The target is an ASCH domain-containing protein from Lactobacillaceae.

Target sequence: MDIRLDDELFEKISAGTKTVEVFLNDDQMKHFGVGDTLAIHRASNEDDYILTSAWSIKKCRSIAEVYQKFSEKAVGLSSKELARLYPAEKVKRHGLLAIKIKLLKPNYE

Starting minibinder sequence: MKPIFEVEEVKVFAKRLPSPKGIVDVVIVVKKIGDKFIVKIEIYNGKNRKPMEFTADASEYTYEQLGEKGLEIAKKYLAQ

Structure prediction before any mutation:
Amino acid sequence: MDIRLDDELFEKISAGTKTVEVFLNDDQMKHFGVGDTLAIHRASNEDDYILTSAWSIKKCRSIAEVYQKFSEKAVGLSSKELARLYPAEKVKRHGLLAIKIKLLKPNYE
Amino acid sequence: MKPIFEVEEVKVFAKRLPSPKGIVDVVIVVKKIGDKFIVKIEIYNGKNRKPMEFTADASEYTYEQLGEKGLEIAKKYLAQ
């Protein structure tokens, strides 16, 4: 699965400080599971990407539940910032997935 | 009353390979579900990716054997 992040969030993943991605638990995420790849593209240059693997997936019923489990540093966003991405009606309808990501860092043979 | 369910077991392999069109990254995901493996191979070159998938019997292969098989499939694809 491919996602785009603005440069600030992209850099936080590259630096290893943002270790959690959050999505609506909607139909797009229906078949996404542990081991699946998140290819994270820099919004300003989509050729620049970071390969990650989902190694833990937590269902959360609200934004508040996300921050009960994970720090703002790990998510890379404040609760207010996350609320701007996911309107309350959609969060109530679908719930959220909090996904712990691991950098794959492919190496040569 | 029945127990239950199988725990999903997963190993992920990642390699960087040369190709005629430049350097690519290959991700191989081996998931065990019941008595089968599902093996996904993804090739990343910045803009495009080429997903490939196959299944294998868990009685005949290990995770590591399927990781190497996936890498060989990716290498053959890249050599075309």
């Amino acid at each position: 699965m491919d996602i785009r992040l603005d440069d600030e969030l992209f850099e936080k993943i590259s630096a290893g400080t943002k270790t959690v991605e959050v999505f609506l638990n909607d139909d797009q995420m229906k078949h996404f599971g542990v081991g699946d790849t998140l290819a994270i593209h820099r919004a300003s240059n989509e050729d620049d990407y970071i390969l990650t693997s989902a190694w833990s997936i937590k269902k959360c019923r609200s934004i508040a539940e996300v921050y009960q489990k994970f720090s703002e540093k790990a998510v890379g966003l404040s609760s207010k910032e996350l609320a701007r991405l996911y309107p309350a009606e959609k969060v109530k309808r679908h719930g959220l997935l909090a996904i712990k990501i691991k950098l794959l860092k492919p190496n040569y043979e | 009353m029945k127990p239950i369910f199988e725990v999903e077991e997963v190993k992920v392999f990642a390699k960087r390979l040369p190709s005629p069109k430049g350097i690519v990254d290959v991700v191989i995901v081996v998931k065990k579900i019941g008595d089968k493996f599902i093996v996904k191979i993804e090739i990343y070159n910045g803009k495009n990716r080429k997903p490939m998938e196959f299944t294998a019997d868990a009685s005949e292969y290990t995770y590591e054997q399927l990781g190497e098989k996936g890498l060989e499939i990716a290498k053959k694809y890249l050599a075309q």

All structures and binding changes described here are computational predictions, with none measured in the lab.

The first trial puts tryptophan in place of Lys15, a residue in the binder's second strand that hydrogen-bonds to the target's Asn107. Predicted affinity is lower, so the starting design remains the incumbent, the best design so far. Tryptophan rests against Asn107 without the hydrogen bond. Although new hydrogen bonds form nearby, the binder's Arg16 and Asp25 lose their packing on the target's Pro106, which suggests that the bulky ring disturbs how the strand lies.

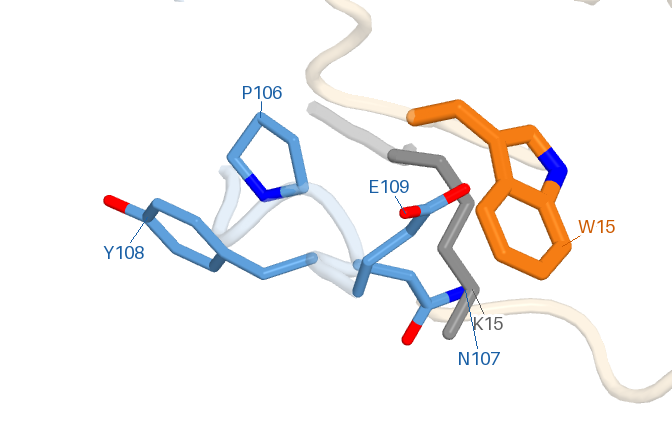
Tryptophan (orange) in place of Lys15 (gray), with the target's Pro106, Asn107, Tyr108 and Glu109 in blue. In every panel, a dashed line is a polar contact in that particular model; some don't hold up in repeat predictions, and the text doesn't count them.

Trial 2 combines isoleucine in place of Val12 with glutamate in place of Lys15. In the incumbent, Val12 sits against the target's Gly35 and Leu104, and Lys15 bonds to its Asn107. The pair is predicted to bind far worse and is discarded. Isoleucine keeps Leu104 but loses Gly35, while glutamate retains a hydrogen bond to Asn107. A poor fit at position 12 or repulsion from the target's Glu109 could be responsible, and the trial cannot separate them.

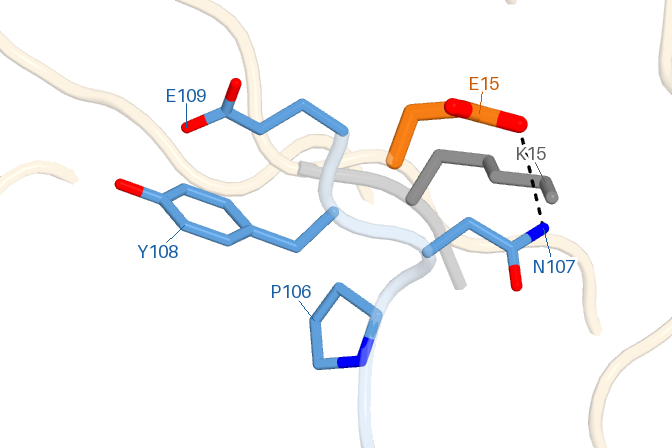
Glutamate in place of Lys15, with target residues Pro106 to Glu109.

Next comes valine in place of Ile4, a first-strand residue with no lasting hold on the target. The modelled interface improves, and this design becomes the incumbent. Valine only grazes the target's Leu104, Lys105 and Asn107. Farther away, the binder's Asp25 now packs against the target's Tyr49, and its Lys47 engages the target's Glu46 and Asp47. Trimming one methyl group may let the whole binder settle more favorably.

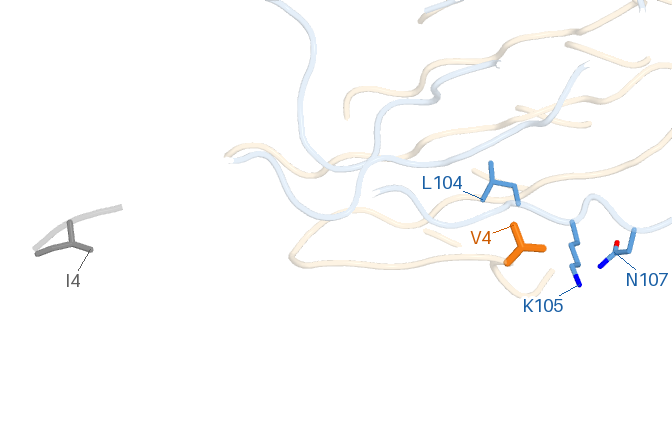
Valine in place of Ile4, with the old binder laid onto the new pose, near the target's Leu104, Lys105 and Asn107.

Trial 4 has arginine in place of Lys15 and lysine in place of Leu17. The original residues contact the target's Asn107 and Glu109, respectively. Predicted affinity is essentially unchanged, and the incumbent stays. Both new side chains lie against Glu109, but neither forms a salt bridge with it. The binder's Arg16 gains a backbone hydrogen bond to that glutamate, perhaps offset by lost packing on the target's Pro106 and Leu104.

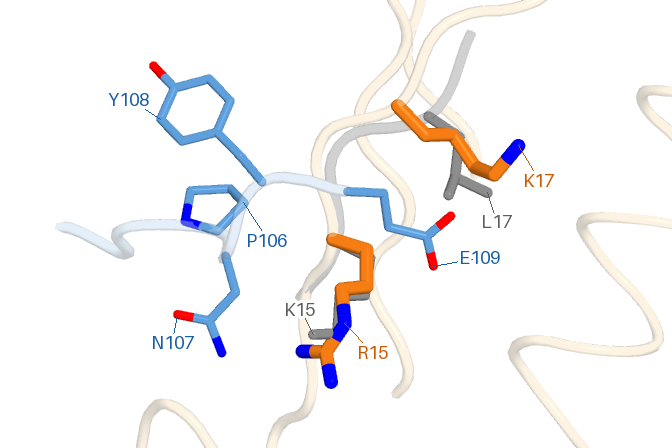
Arginine in place of Lys15 and lysine in place of Leu17, with target residues Pro106 to Glu109.

Trial 5 introduces methionine in place of Gly46, in a binder loop that skims the target's His41, Glu46, Asp47 and Tyr49. The edit is expected to hurt and is not kept. Methionine finds no stable partner, and the binder's Asp25 and Val27 lose packing on the target's Tyr49 and Leu104. Glycine allows backbone angles that other residues resist, so a side chain here may reshape the loop.

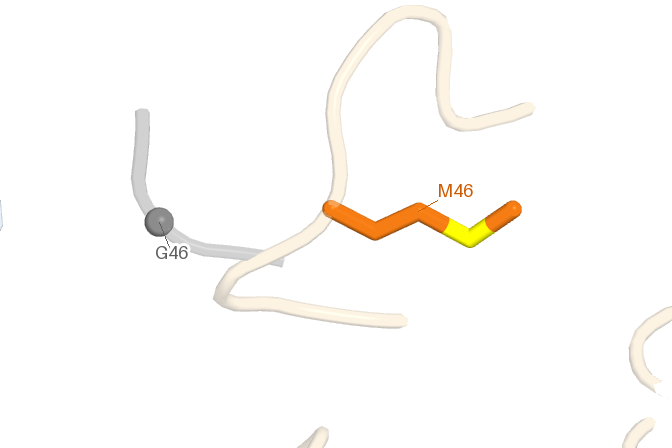
Methionine in place of Gly46, with the old binder laid onto the new pose and no target residue close enough to draw.

In the binder's third strand, trial 6 tests phenylalanine in place of Val27, which rests on the target's Leu104. This is predicted to diminish binding sharply, leaving the incumbent as it was. The ring reaches the target's Thr37, Leu51 and Pro106 as well as Leu104. However, the binder's Val12 loses Leu104, and its Asp25 loses a hydrogen bond to the target's Tyr49. The ring probably acts as a wedge, making its own contacts at the expense of its neighbors.

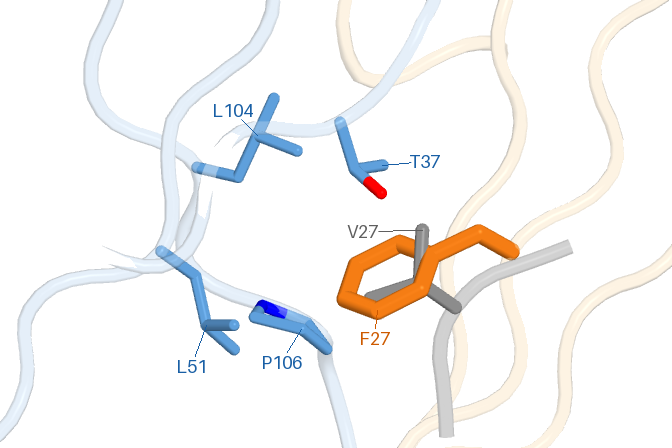
Phenylalanine in place of Val27, among the target's Thr37, Leu51, Leu104 and Pro106.

Trial 7 places tyrosine in place of Ala14, which packs against the target's Pro106 and shares a backbone hydrogen bond with its Asn107. Predicted affinity holds level, so the alanine stays. Tyrosine keeps both interactions and spreads onto the target's Leu51, Leu104 and Lys105. Meanwhile, the binder's Val12 comes off Leu104, and its Lys15 and Arg16 lose hydrogen bonds to Asn107. The gains and losses seem to cancel.

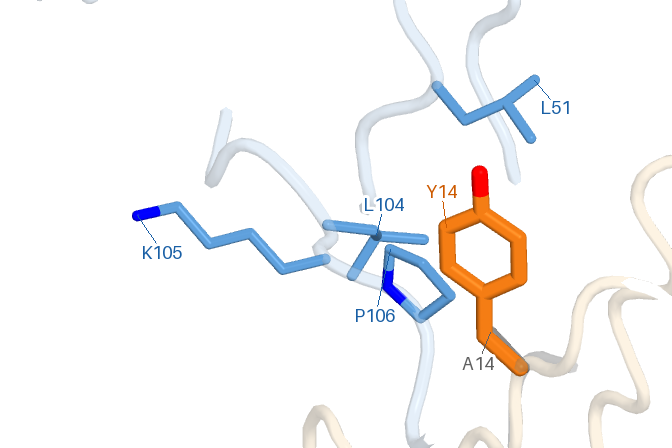
Tyrosine in place of Ala14, with the target's Leu51, Leu104, Lys105 and Pro106.

Trial 8 returns to the loop with tyrosine in place of Gly46, the binder residue that lightly brushes the target's His41, Glu46, Asp47 and Tyr49. The modelled interface deteriorates, and the edit is dropped. Like methionine, tyrosine makes no lasting contact, and the same interactions disappear elsewhere. When two different side chains cause the same disturbance, the likely cause is the loss of glycine itself.

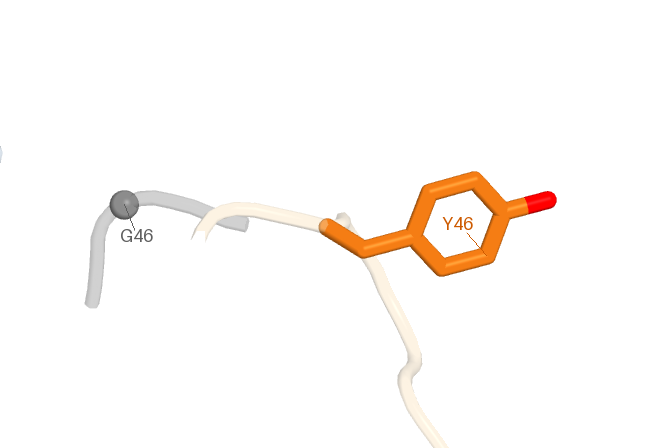
Tyrosine in place of Gly46, with the old binder laid onto the new pose and no target residue within drawing range.

The edit in trial 9 is leucine in place of Glu42, a fourth-strand residue in faint contact with the target's Met1 and Thr37. The design is predicted to bind worse, so the incumbent stands. Leucine only brushes Thr37. The binder's Lys40 loses a salt bridge to the target's Asp36, and its Lys47 lets go of the target's Glu46 and Asp47. This marginal site may suit a polar side chain, since a hydrophobic one finds little to bury itself against.

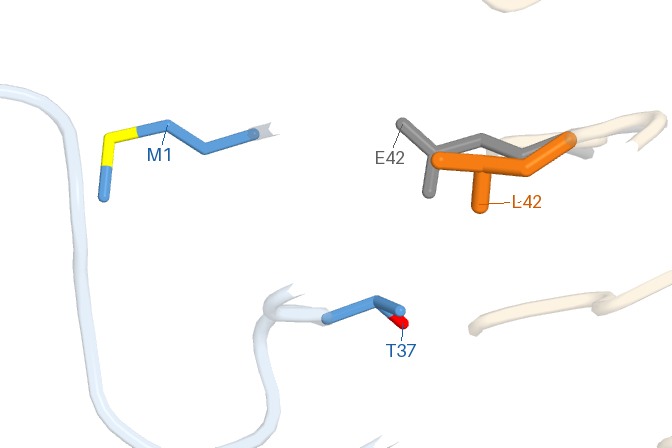
Leucine in place of Glu42, near the target's Met1 and Thr37.

Trial 10 pairs lysine in place of Glu8 with phenylalanine in place of Leu71. Glu8, in a binder loop, has no regular partner, and Leu71, in the helix, just reaches the target's Glu109. The modelled interface is neither better nor worse, and neither edit is adopted. Lysine grazes the target's Val34, while phenylalanine makes no stable contact. Both positions appear too peripheral for these swaps to matter much, though opposing effects could be hidden.

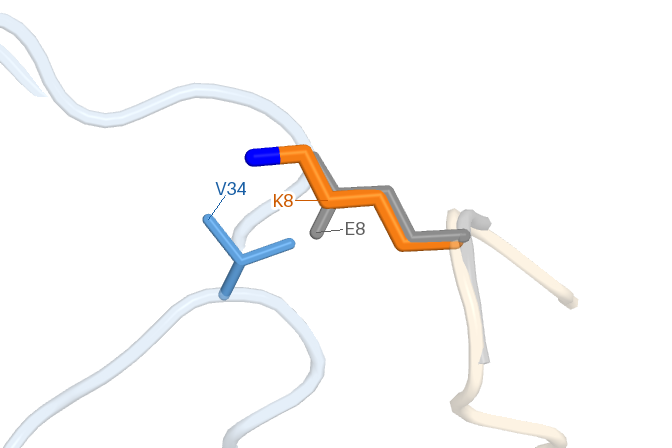
Lysine in place of Glu8, beside the target's Val34.

Trial 11 tries arginine in place of Ala14, the binder residue that lies on the target's Pro106 and pairs with the backbone of its Asn107. Predicted affinity is much lower, and alanine is retained. Arginine stretches over the target's Leu51, Leu104 and Pro106 and hydrogen-bonds to the Leu104 backbone, but the pairing with Asn107 is gone. The binder's Asp25 and Val27 also lose packing. Since tyrosine is tolerated, size alone is an unlikely explanation. A charged group probably sits badly on this hydrophobic patch.

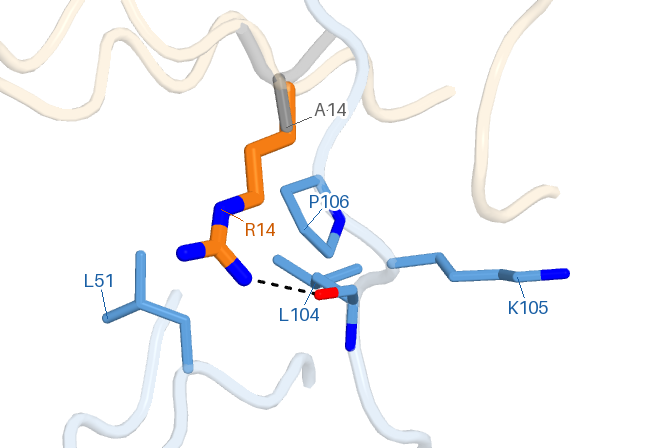
Arginine in place of Ala14, with the target's Leu51, Leu104, Lys105 and Pro106.

Trial 12 brings methionine in place of Val10 and arginine in place of Lys40. Val10, in the second strand, barely meets the target's Val34 and Gly35, while Lys40 forms a salt bridge with its Asp36. Together the edits are expected to hurt, and both are set aside. Methionine packs against the target's Val34, Gly35 and Trp55, and arginine keeps the salt bridge, but the binder's Lys31 loses its own bridge to Asp36. Either longer side chain could be crowding this region.

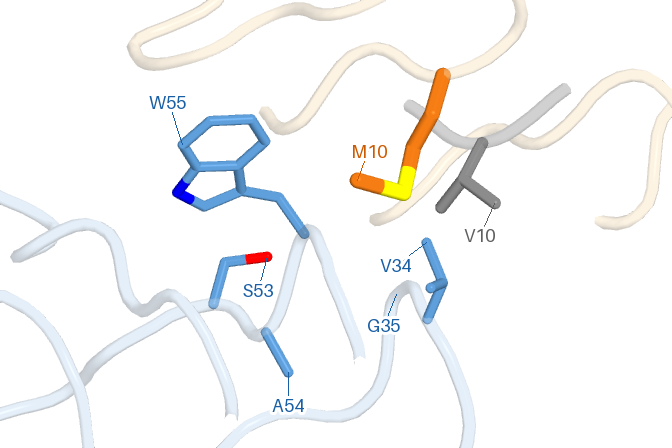
Methionine in place of Val10, with the target's Val34, Gly35, Ser53, Ala54 and Trp55.

Trial 13 makes a single edit, serine in place of Val10, again at the light contact with the target's Val34 and Gly35. It is predicted to boost binding and joins Val4 in a new incumbent. Serine touches those residues just as lightly, but the binder's Val7 now packs against the target's Trp55, and its Glu8 against Val34. A smaller side chain may let the adjoining loop move in. The gain comes even though the binder's Lys15 loses its hydrogen bond to the target's Asn107 and its Val27 leaves the target's Leu104.

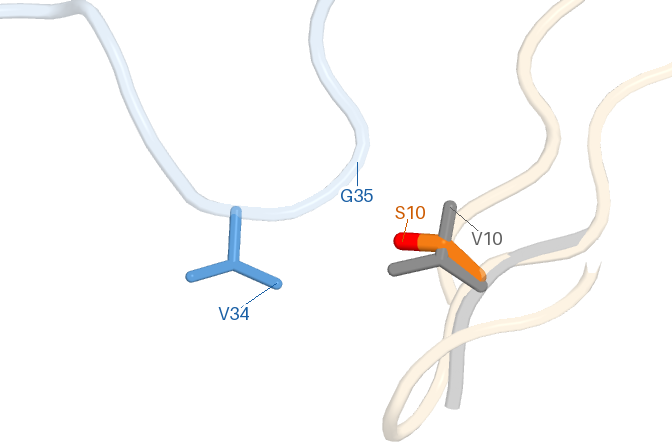
Serine in place of Val10, next to the target's Val34 and Gly35.

In the fifth strand, trial 14 sets glutamine in place of Arg49, which lies against the target's Asp2 and forms a salt bridge with it. The modelled interface deteriorates badly, so arginine stays. Glutamine has no lasting target contact, and the binder's Lys40 and Lys47 lose polar interactions too. Shorter and uncharged, glutamine cannot reproduce the salt bridge, which probably anchors this edge of the interface.

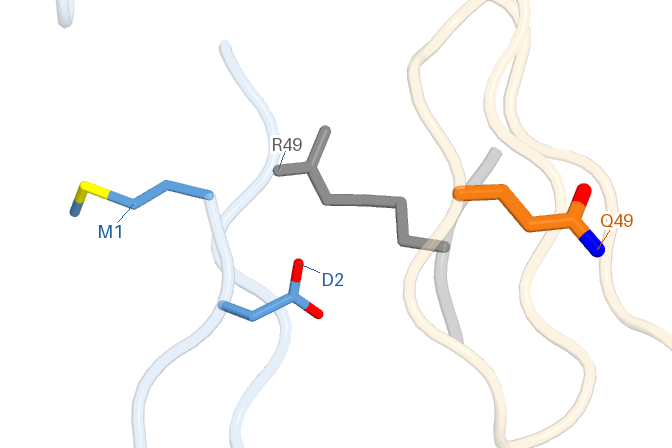
Glutamine in place of Arg49, near the target's Met1 and Asp2.

Trial 15 puts proline in place of Glu8, the binder loop residue that now rests on the target's Val34. The variant is predicted to bind much worse and is not carried forward. Proline loses Val34, and contacts shift as far away as the binder's Leu17, which leaves the target's Glu109. Lysine at position 8 did no apparent harm in an earlier pair of edits, so proline's rigid backbone is a likelier cause than the loss of negative charge.

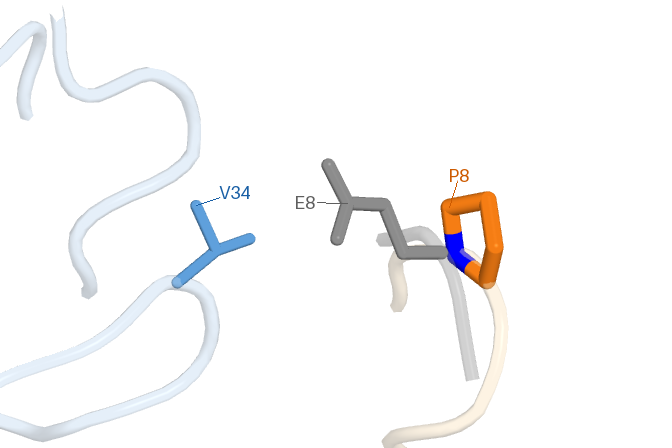
Proline in place of Glu8, with the target's Val34.

Trial 16 combines aspartate in place of Glu42 with tryptophan in place of Tyr77. Glu42 grazes the target's Met1 and Thr37, and Tyr77, in the binder's helix, has no consistent target contact. Predicted affinity is higher, and both edits enter the incumbent. Neither new residue makes a steady contact with the target, and the salt bridge from the binder's Lys40 to the target's Asp36 disappears. The contacts do not explain the gain, and neither edit can be credited alone.

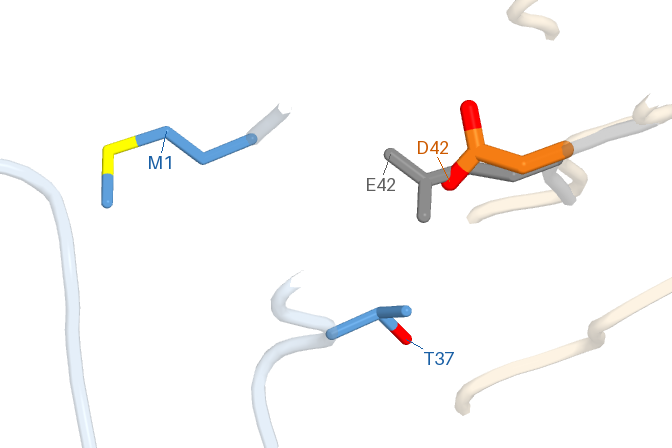
Aspartate in place of Glu42, near the target's Met1 and Thr37.

Trial 17 tests isoleucine in place of Lys15, which in this incumbent simply leans on the target's Asn107. Predicted affinity is about the same, and lysine is kept. Isoleucine makes only glancing contact with the target's Pro106, Asn107 and Glu109, and nothing else changes. Position 15 seems to need neither a positive charge nor a side-chain hydrogen bond.

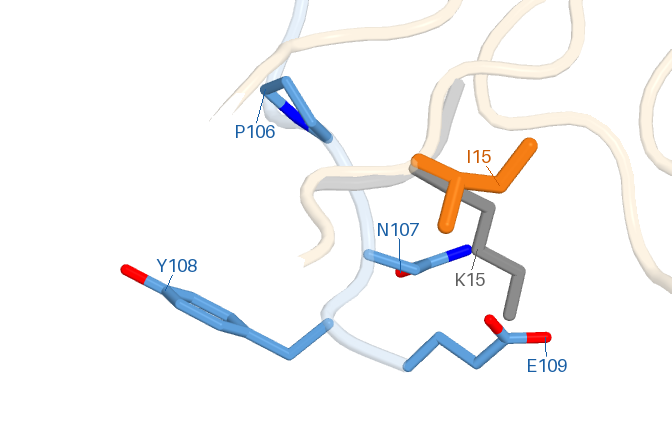
Isoleucine in place of Lys15, with target residues Pro106 to Glu109.

Trial 18 has glutamate in place of Gln65, a helix residue of the binder that does not engage the target. The edit is expected to make no real difference, and the incumbent is unchanged. Glutamate also stays clear of the target, so the added charge is presumably too remote to matter.

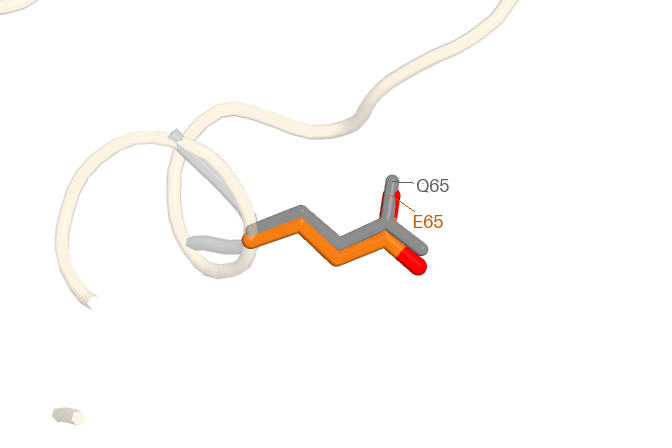
Glutamate in place of Gln65, with no target residue near enough to be drawn.

Trial 19 joins isoleucine in place of Lys15 with methionine in place of Leu17, where the incumbent's side chains rest on the target's Asn107 and Glu109, respectively. The pair is predicted to bind about as well as the incumbent and is not adopted. Isoleucine again only skims the target, and methionine takes over the packing on Glu109. Given the result for isoleucine alone, methionine appears to be a neutral substitute for leucine.

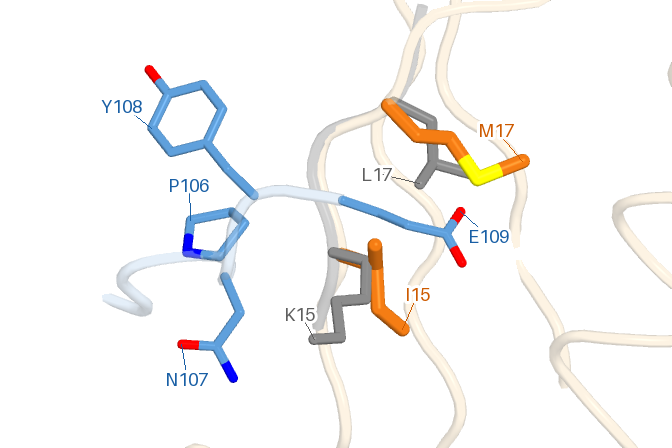
Isoleucine in place of Lys15 and methionine in place of Leu17, with target residues Pro106 to Glu109.

The best design overall comes from trial 16. It carries valine in place of Ile4, serine in place of Val10, aspartate in place of Glu42 and tryptophan in place of Tyr77. It is predicted to bind far better than the starting design, with a confidently modelled interface.

Final sequence: MKPVFEVEESKVFAKRLPSPKGIVDVVIVVKKIGDKFIVKIDIYNGKNRKPMEFTADASEYTYEQLGEKGLEIAKKWLAQ

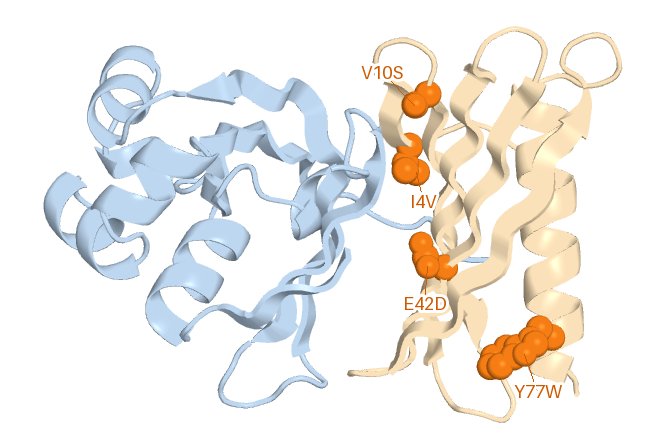
The final complex, with the target in pale blue, the binder in pale orange and the side chains that differ from the start as orange spheres.

For this target, the predictions favor a binder strand that runs along the target's tail, with Ala14 and Arg16 making backbone hydrogen bonds to the target's Asn107 and Glu109. Hydrophobic side chains accompany it: the binder's Phe5 and Val7 on the target's Trp55, Val12 on its Leu104, and Tyr44 on its Tyr49 and Leu51. Polar contacts complete the interface, with the binder's Asp25 bonding to the target's Tyr49, and its Lys31, Arg49 and Lys75 pairing with the target's Asp36, Asp2 and Glu109, respectively. Of these salt bridges, only that of Arg49 is tested directly, and it appears important.

The predictions also favor modest side chains on the binder: valine at 4 and 27, serine at 10, glycine at 46, and aspartate at 42 together with tryptophan at 77. Positions 15, 17 and 65 allow some variation. They argue against proline at 8, arginine at 14, tryptophan at 15, phenylalanine at 27, leucine at 42 and glutamine at 49. Larger side chains that add contacts here tend to displace existing ones, so the modelled gains seem to come from letting the binder settle into place.